Design review of a minibinder against an AraC-type domain protein

The target is a bacterial AraC-type arabinose-binding/dimerisation domain-containing protein.

Target sequence: MIRCVRIWTSPDGDSQFEEGSIALPRGERGDTLSAVLPAVSISFRETAAGGDFPPHHAPTLQLVLTLSGTLLFTTASGASFTIRPGDVLLADDLTGSGHSWQLIDDQPWRRAYIIVGPDVAGLFSPRSAA

Starting binder sequence: RKPDLSKSFTKSVVSVNGKKEPLESGKVTYENIKKELEKYLEKKITDKIIEKLKENPEIQELSVKLDDGIKVYFVGALQFEENKPIQIIVERK

Folding the sequences together gives this model.
């Protein structure tokens, strides 16, 4: 399973998020595979340990793949979630109050950004709503 | 056929101590950014912000400290150039 948190702008302008995974339907030969999607670009970034960033909205519809570091993301309501190495963030809060983030371990945040189109929605499998 | 990614990009905004000034698509120029910043900031500070934006073309999430305890944050999708989306967040104590 590949954990994915999706964050988006609610009708009231605040970011909301939900837990889920990257959809990996069973393929042949024991692998599980996602849909193949076109991407606009890929880039990599490292922020030194102890880094943080104030509230902002996502600049593009993007997947953020965390390779190192543990992050706390916080929305305007004060709700928060953690991203760890191997987790994916689907950032879709393109307007509104957005989110802030901070490193909460002693590692740098190393990550890739993949700019994608709206078909990325099919990649996200929300955890069963209770 | 290329996907239409125009809906994947956010709108531009300049914010100074929480006061937000949006910028229209196609009007995200250094001159217009400067005009919006000058509503709240001295020309000298605004000129430095523009200088920092030009010096740092890869700006996905960049923070810069200026003199006098002013912090500037740039949020962009890709290397900034005019008419590309940008968030500029200024915090002044």
């Amino acid at each position: 399973m590949i954990r994915c948190v999706r964050i988006w702008t609610s009708p009231d302008g605040d970011s909301q998020f939900e837990e889920g995974s990257i959809a990996l339907p069973r393929g042949e030969r024991g692998d599980t595979l996602s849909a193949v999607l076109p991407a606009v670009s890929i880039s990599f970034r490292e922020t030194a340990a102890g880094g943080d960033f104030p509230p902002h909205h996502a600049p593009t519809l993007q997947l953020v793949l965390t390779l190192s570091g543990t992050l706390l993301f916080t929305t305007a309501s004060g709700a928060s979630f953690t991203i760890r190495p191997g987790d994916v963030l689907l950032a879709d809060d393109l307007t509104g109050s957005g989110h802030s983030w901070q490193l909460i371990d002693d590692q740098p945040w190393r990550r890739a950004y993949i700019i994608v189109g709206p078909d990325v929605a099919g990649l996200f499998s929300p955890r069963s709503a209770a | 056929r290329k996907p239409d990614l125009s809906k994947s990009f956010t709108k531009s905004v300049v914010s100074v101590n929480g006061k937000k000034e949006p910028l229209e698509s196609g009007k995200v120029t250094y001159e217009n950014i400067k005009k919006e910043l000058e509503k709240y900031l001295e020309k000298k500070i605004t000129d430095k912000i523009i200088e920092k934006l030009k010096e740092n073309p890869e700006i996905q999430e960049l923070s810069v400290k200026l003199d006098d305890g002013i912090k500037v944050y740039f949020v962009g999708a890709l290397q900034f150039e005019e008419n590309k989306p940008i968030q500029i967040i200024v915090e002044r104590k």

All structures and binding changes described here are computed predictions, not measurements.

Trial 1. Gln60Leu with Tyr73Trp is predicted to bind more loosely than the starting binder, which remains the reference, meaning the best design so far. Binder Gln60 hydrogen-bonds to target Gln62 and rests against Tyr113, while binder Tyr73 lies against target Phe53 and Pro54. The variant cannot be placed reliably. Leucine cannot make that hydrogen bond and tryptophan needs more room, so either swap could be responsible.

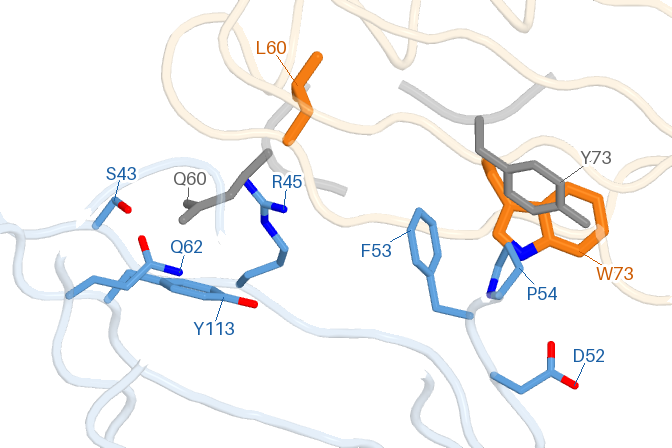
Gln60Leu and Tyr73Trp near target Phe53, Pro54, Gln62 and Tyr113, with old side chains gray, new ones orange and target residues blue. In every panel, a dashed line is a polar contact in that particular model; a bond that most other predictions lack is treated as absent in the text.

Trial 2. Swapped into the reference, Pro3Leu and Ala77Arg impair predicted binding. Both are binder loop positions: Pro3 grazes target Pro38, and Ala77 sits against target Pro59 and Thr60. No dependable complex emerges. A long, charged arginine may fit poorly where a methyl group sat, though its effect is not isolated.

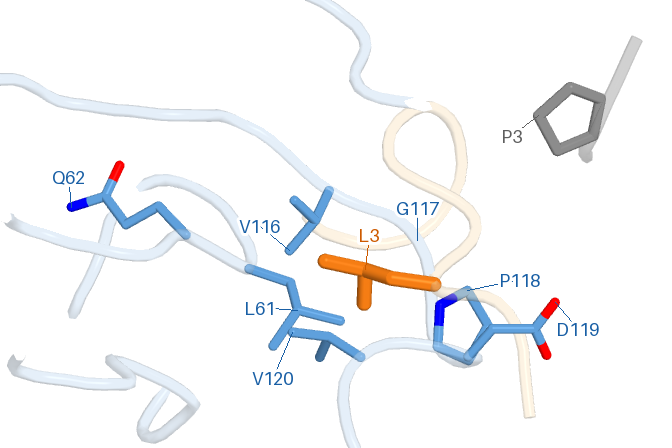
Pro3Leu overlaid on the earlier pose, with target Val116, Gly117 and Pro118.

Trial 3. The predicted outcome for Thr10Ser with Ser25Lys is a large gain, and this variant becomes the reference. In its binder loop, Thr10 hydrogen-bonds to target His57 and the backbones of Pro59 and Leu94. Serine keeps the backbone pairing with Pro59, adds a bond to that backbone and nestles against Pro59 and Leu94, giving up the His57 and Leu94 bonds. Binder Glu61 also loses its bond to target Tyr113. Binder position 25 makes no lasting contact either way, so a better fit of the smaller serine is the likelier, unproven, explanation.

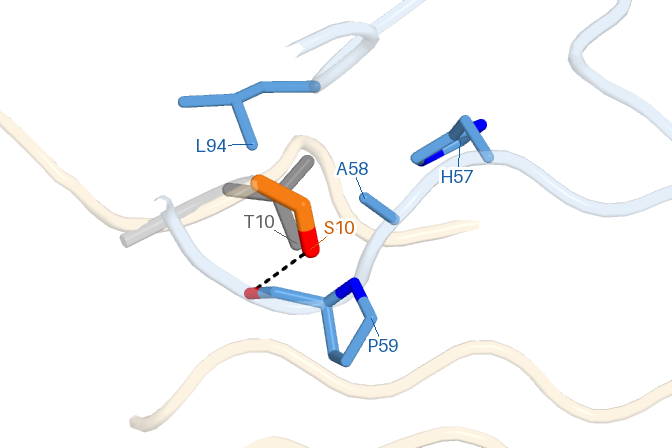
Thr10Ser beside target His57, Pro59 and Leu94.

Trial 4. Against the new reference, the Leu5Gln and Ala77Ser variant is predicted to bind far more weakly. Binder Leu5 covers target Val40, and binder Ala77 meets target Pro59 and Thr60. The new contacts are uncertain, but both swaps put polar groups into largely nonpolar packing, where shedding water may go unrewarded.

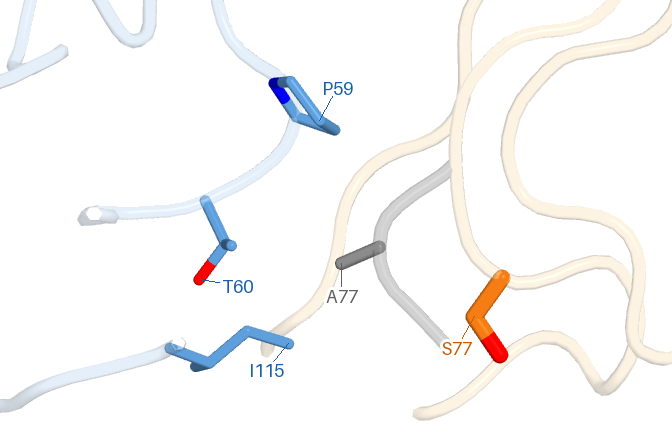
Ala77Ser overlaid on the earlier pose, with target Pro59, Thr60 and Ile115.

Trial 5. With Pro3Val and Gly76Ser, the binder is expected to bind much more weakly than the reference. Binder Pro3 now lies against target Pro38 and Val40, and binder Gly76 brushes target Pro59. The variant finds no convincing position. Proline restricts a backbone and glycine permits unusual turns, so either swap may reshape a contacting loop.

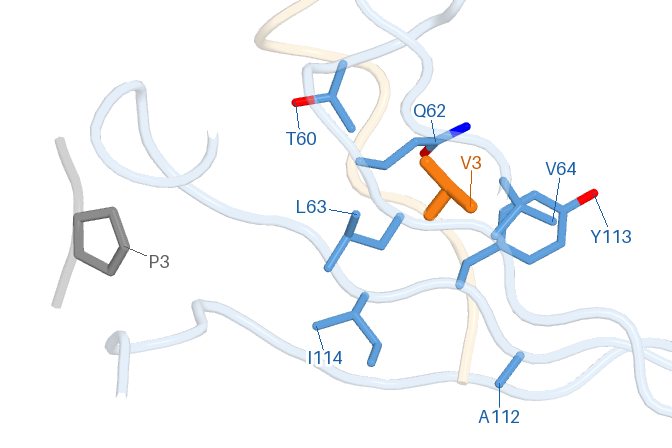
Pro3Val overlaid on the earlier pose, with target Thr60, Gln62 and Tyr113.

Trial 6. Lys20Arg, Gln60Asn and Gln87Leu together give far looser modelled binding. Binder Lys20 only skims target Gly96 and Ser97, and binder Gln60 leans on target Tyr113. Binder Gln87, on a strand, hydrogen-bonds to both the side chain and backbone of target His57. Leucine cannot supply those bonds, a plausible cause, although the variant's placement is unresolved and the other swaps may contribute.

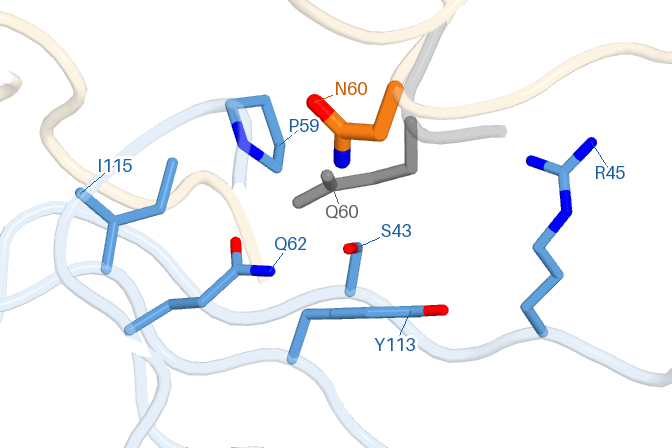
Gln60Asn overlaid on the earlier pose, with target Arg45, Gln62 and Tyr113.

Trial 7. Introducing Tyr40Leu, Glu58Ile and Gln79Glu boosts predicted binding, and all three are carried forward. Binder position 40 is in a helix and the others are in loops, and none holds a contact with the target before or after. Elsewhere, binder Ser8 loses its bonds to the backbones of target Leu61 and Val116, and binder Glu61 loses its salt bridge to target Arg111. The contacts do not explain the gain.

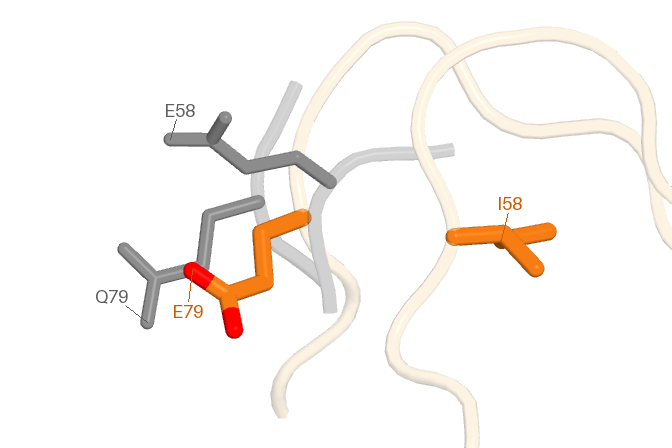
Glu58Ile and Gln79Glu, with no target residue near enough to draw.

Trial 8. For Leu78Phe with Gln87Met, the computed outcome is a large loss. Phenylalanine packs against target Ile115, which the binder's leucine only grazes in the reference. Methionine lies against target His56 and His57 but lacks glutamine's hydrogen bonds. Binder Lys11 also lets go of target His57, Leu94 and Thr95, while binder Ser8 regains its bonds. Added packing appears not to repay the lost polar contacts around His57.

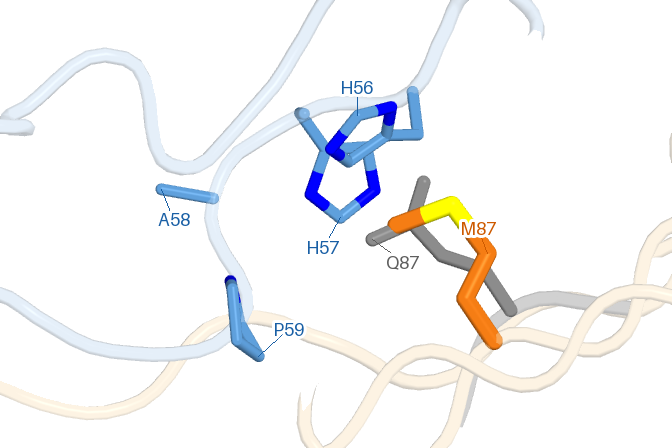
Gln87Met beside target His56 and His57.

Trial 9. The Lys20Met and Glu61Arg variant is predicted to bind far more weakly than the reference. Binder Lys20 is peripheral, but Glu61, on a binder strand, hydrogen-bonds to target His56 and Trp101 and packs against Phe53. There is no trustworthy structure to compare. Reversing the charge near target Arg45 and Arg111 probably brings repulsion.

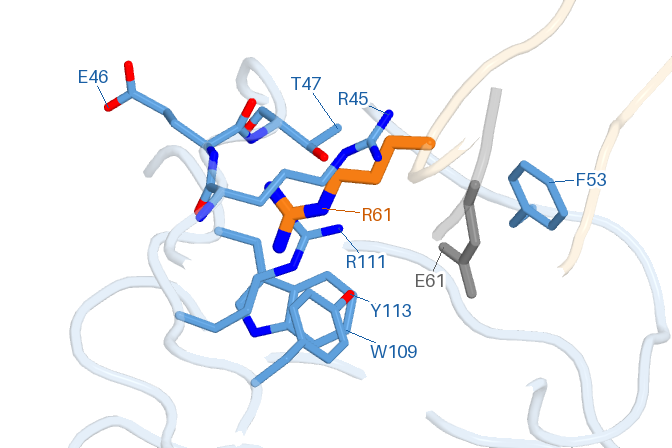
Glu61Arg overlaid on the earlier pose, with target Arg45, Phe53 and Arg111.

Trial 10. Carrying Ser8Lys, Tyr73Phe and Gln87Leu, the binder is expected to bind much more weakly. Binder Ser8 makes only glancing contacts in the reference, and phenylalanine keeps the ring that meets target Phe53 and Pro54. Suspicion therefore falls again on losing binder Gln87's bonds to target His57, though the modelled complex is too uncertain to confirm it.

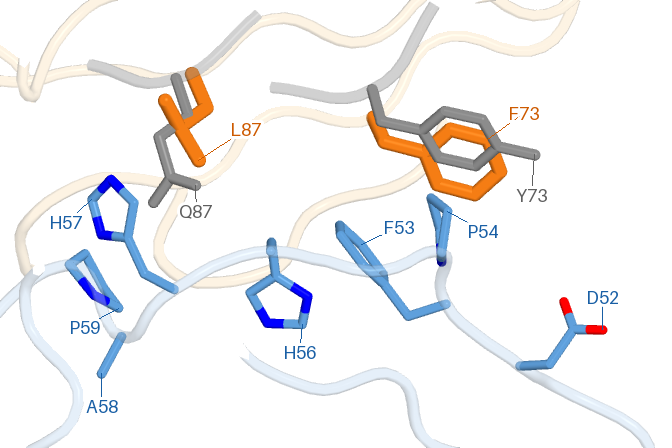
Gln87Leu and Tyr73Phe near target Phe53, Pro54 and His57.

Trial 11. Ser10Lys, Val13Gln and Leu62Val loosen predicted binding. Binder Ser10 bonds to the backbone of target Pro59, whereas lysine merely brushes target Leu94, and neighbouring binder Lys11 loses its backbone pairing with Leu94. The two strand swaps leave their faint contacts unchanged. Lysine seems too long for this spot, and the variant falls behind even though binder Glu61 regains its salt bridge.

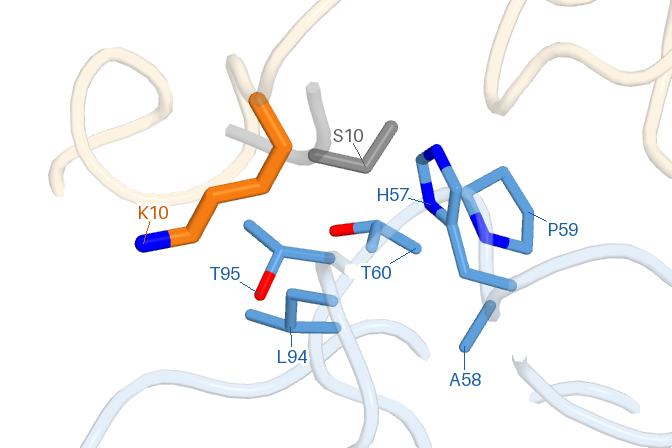
Ser10Lys near target Pro59, Leu94 and Thr95.

Trial 12. Placed in the reference, Val13Ala and Leu62Arg greatly impair modelled binding. Alanine loses valine's light touch on target His57, and arginine, like leucine, just reaches target Arg45 and Phe53. Binder Gln60 loses its bond to target Gln62, and binder Glu61 its packing on target His56. A positive charge near Arg45 may unsettle this stretch of the binder.

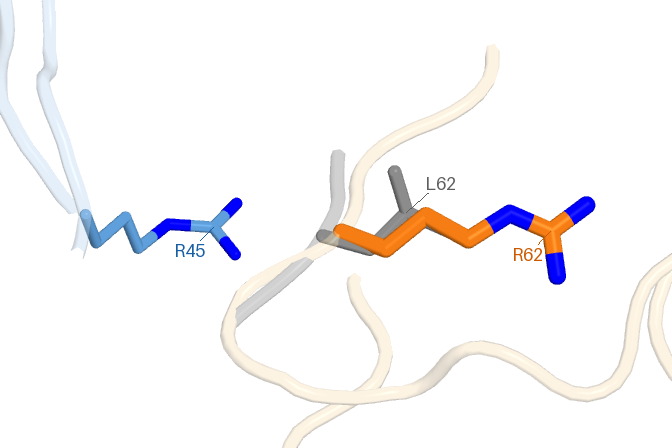
Leu62Arg beside target Arg45.

Trial 13. The predicted result of Glu61Ile with Val75Gln is a large loss. Isoleucine cannot reproduce binder Glu61's bonds to target His56 and Trp101. Glutamine brings a longer, polar side chain to the strand position where binder Val75 fits against target Phe53, His56 and Pro59. Either mismatch might explain why no reliable arrangement is found.

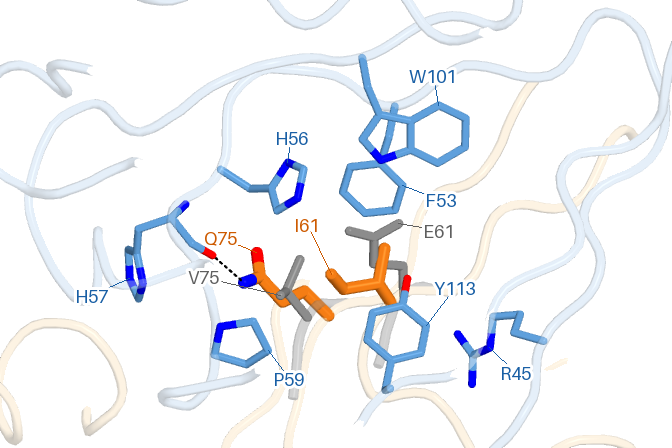
Glu61Ile and Val75Gln among target Phe53, His56, Pro59 and Trp101.

Trial 14. The Ser15Asn and Gly69Asn variant is predicted to bind more tightly than the reference and replaces it. Neither binder position, 15 on a strand or 69 in a loop, steadily touches the target in either design. Binder Glu61 recovers its salt bridge with target Arg111 and packs against Trp101 instead of His56. The benefit may be indirect, and neither swap can be credited alone.

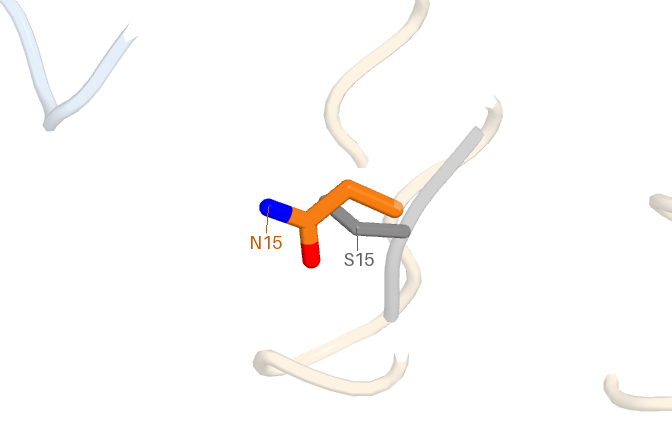
Ser15Asn, with no target residue near enough to draw.

Trial 15. With Lys7Ile, Ser10Thr and Ile58Asp, the binder is expected to bind more weakly than the new reference. It shifts on the target: the restored Thr10 holds no contact, and binder Lys11 releases target His57, Leu94 and Thr95. Binder Asp58 grazes target Arg45, binder position 7 stays clear, and new contacts form at target Asp52 and Pro54. This fits a preference for serine at position 10 without isolating it.

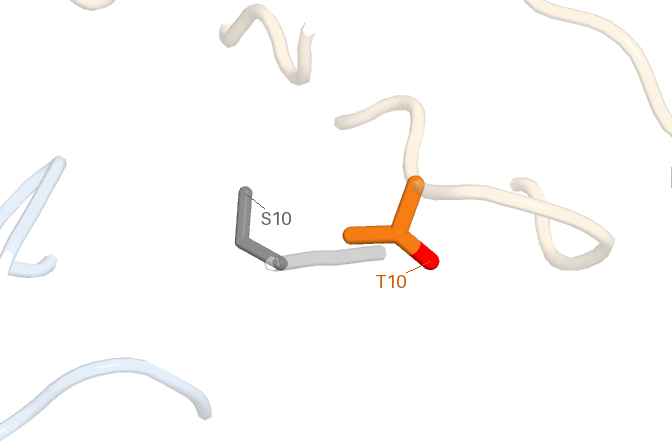
Ser10Thr with the old binder overlaid on the new pose and no target residue near enough to draw.

Trial 16. Leu78Lys with Gln87Thr gives far looser predicted binding. Binder Leu78 rests on target Ile115 in the reference, a nonpolar contact poorly suited to a charge. Threonine is polar but probably too short to copy binder Gln87's bonds to target His57. Both readings are inferences, since the variant has no well-defined placement.

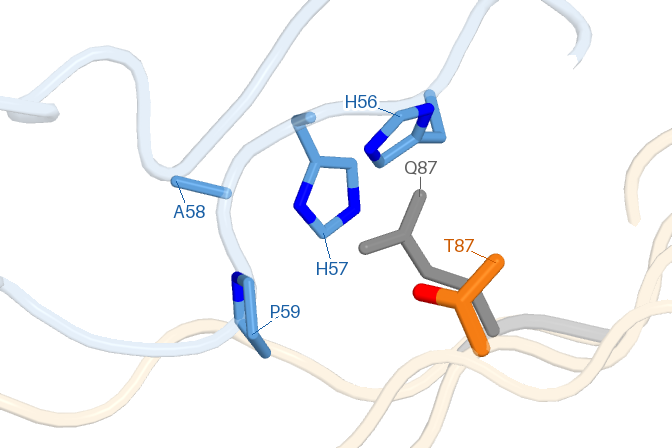
Gln87Thr near target His56, His57 and Pro59.

Trial 17. Swapping in Ile59Asp, Gln60Ser and Glu61Ser severely impairs computed binding. Binder position 59 loses its backbone bond to target Arg45, and binder Ser60 bonds to Arg45 instead of reaching target Gln62 and Tyr113. Binder Ser61 keeps neither glutamate's bonds to target His56 and Trp101 nor its bridge to Arg111. Binder Ala77 loses its packing too. The serines appear too short to serve this site.

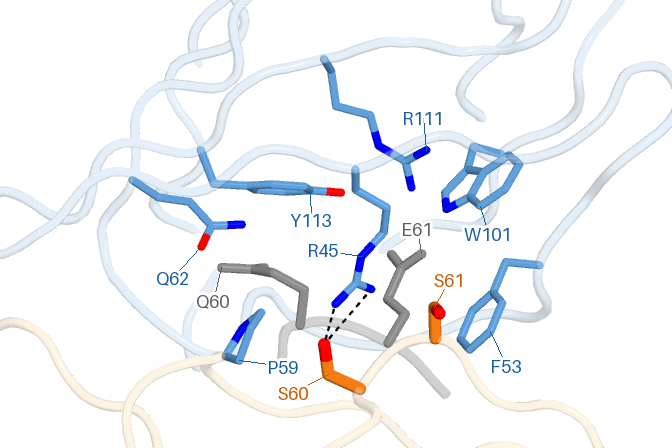
Glu61Ser and Gln60Ser near target Arg45, Gln62, Trp101 and Arg111.

Trial 18. For Lys11Gly with Asn69Gly, the predicted outcome is a loss. Glycine keeps binder Lys11's backbone bond to target His57 but loses the pairing with Leu94 and the packing on Thr95, perhaps because the loop becomes more flexible. Binder position 69 remains out of contact, but its swap undoes part of trial 14 and may also matter.

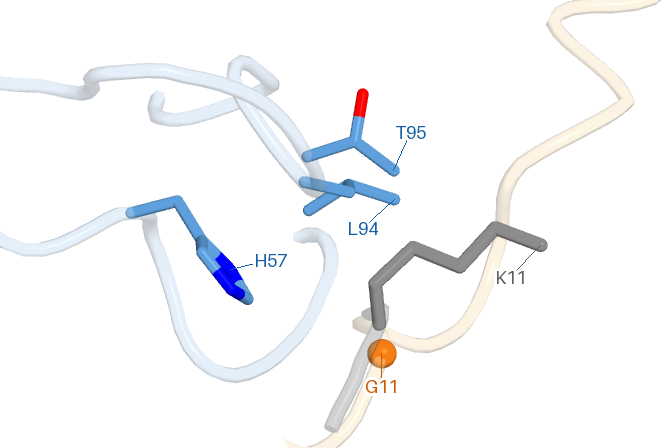
Lys11Gly beside target His57, Leu94 and Thr95.

The best design is that of trial 14, predicted to bind far better than the start and with a confidently modelled interface. It carries Thr10Ser, Ser15Asn, Ser25Lys, Tyr40Leu, Glu58Ile, Gly69Asn and Gln79Glu.

Final binder sequence: RKPDLSKSFSKSVVNVNGKKEPLEKGKVTYENIKKELEKLLEKKITDKIIEKLKENPIIQELSVKLDDNIKVYFVGALEFEENKPIQIIVERK

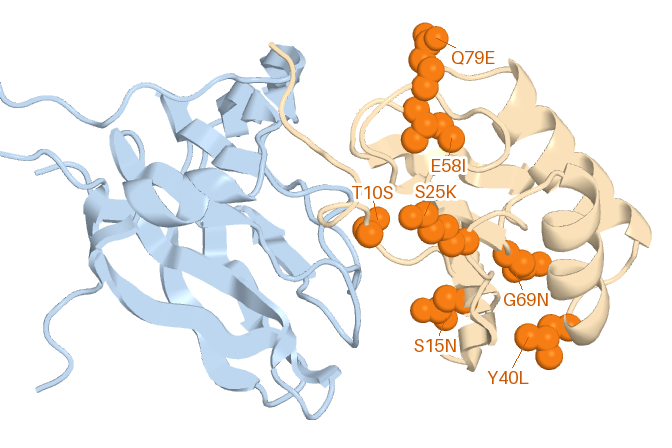
The final complex, with the target pale blue, the binder pale orange and side chains that differ from the start as orange spheres.

Because every trial combines swaps, preferences at single positions are inferred. The predictions favor long polar side chains at three binder positions: Glu61 for target His56, Trp101 and Arg111, Gln87 for target His57, and Gln60 for target Gln62 and Tyr113. They also favor a small serine at binder position 10 against target Pro59, followed by Lys11, whose backbone bonds to target His57 and Leu94.

Around these, they favor retaining the binder's largely nonpolar packing: Pro3 and Leu5 on target Val40, Tyr73 and Val75 on target Phe53, a compact Ala77 on target Pro59 and Thr60, and Leu78 on target Ile115. Swaps away from the interface can help, for reasons the contacts leave unclear. The predictions disfavor shortening binder residues 60, 61 and 87 or making them hydrophobic, placing positive charge at 61 or 62 near the target's arginines, enlarging position 10, and putting polar groups into the nonpolar contacts.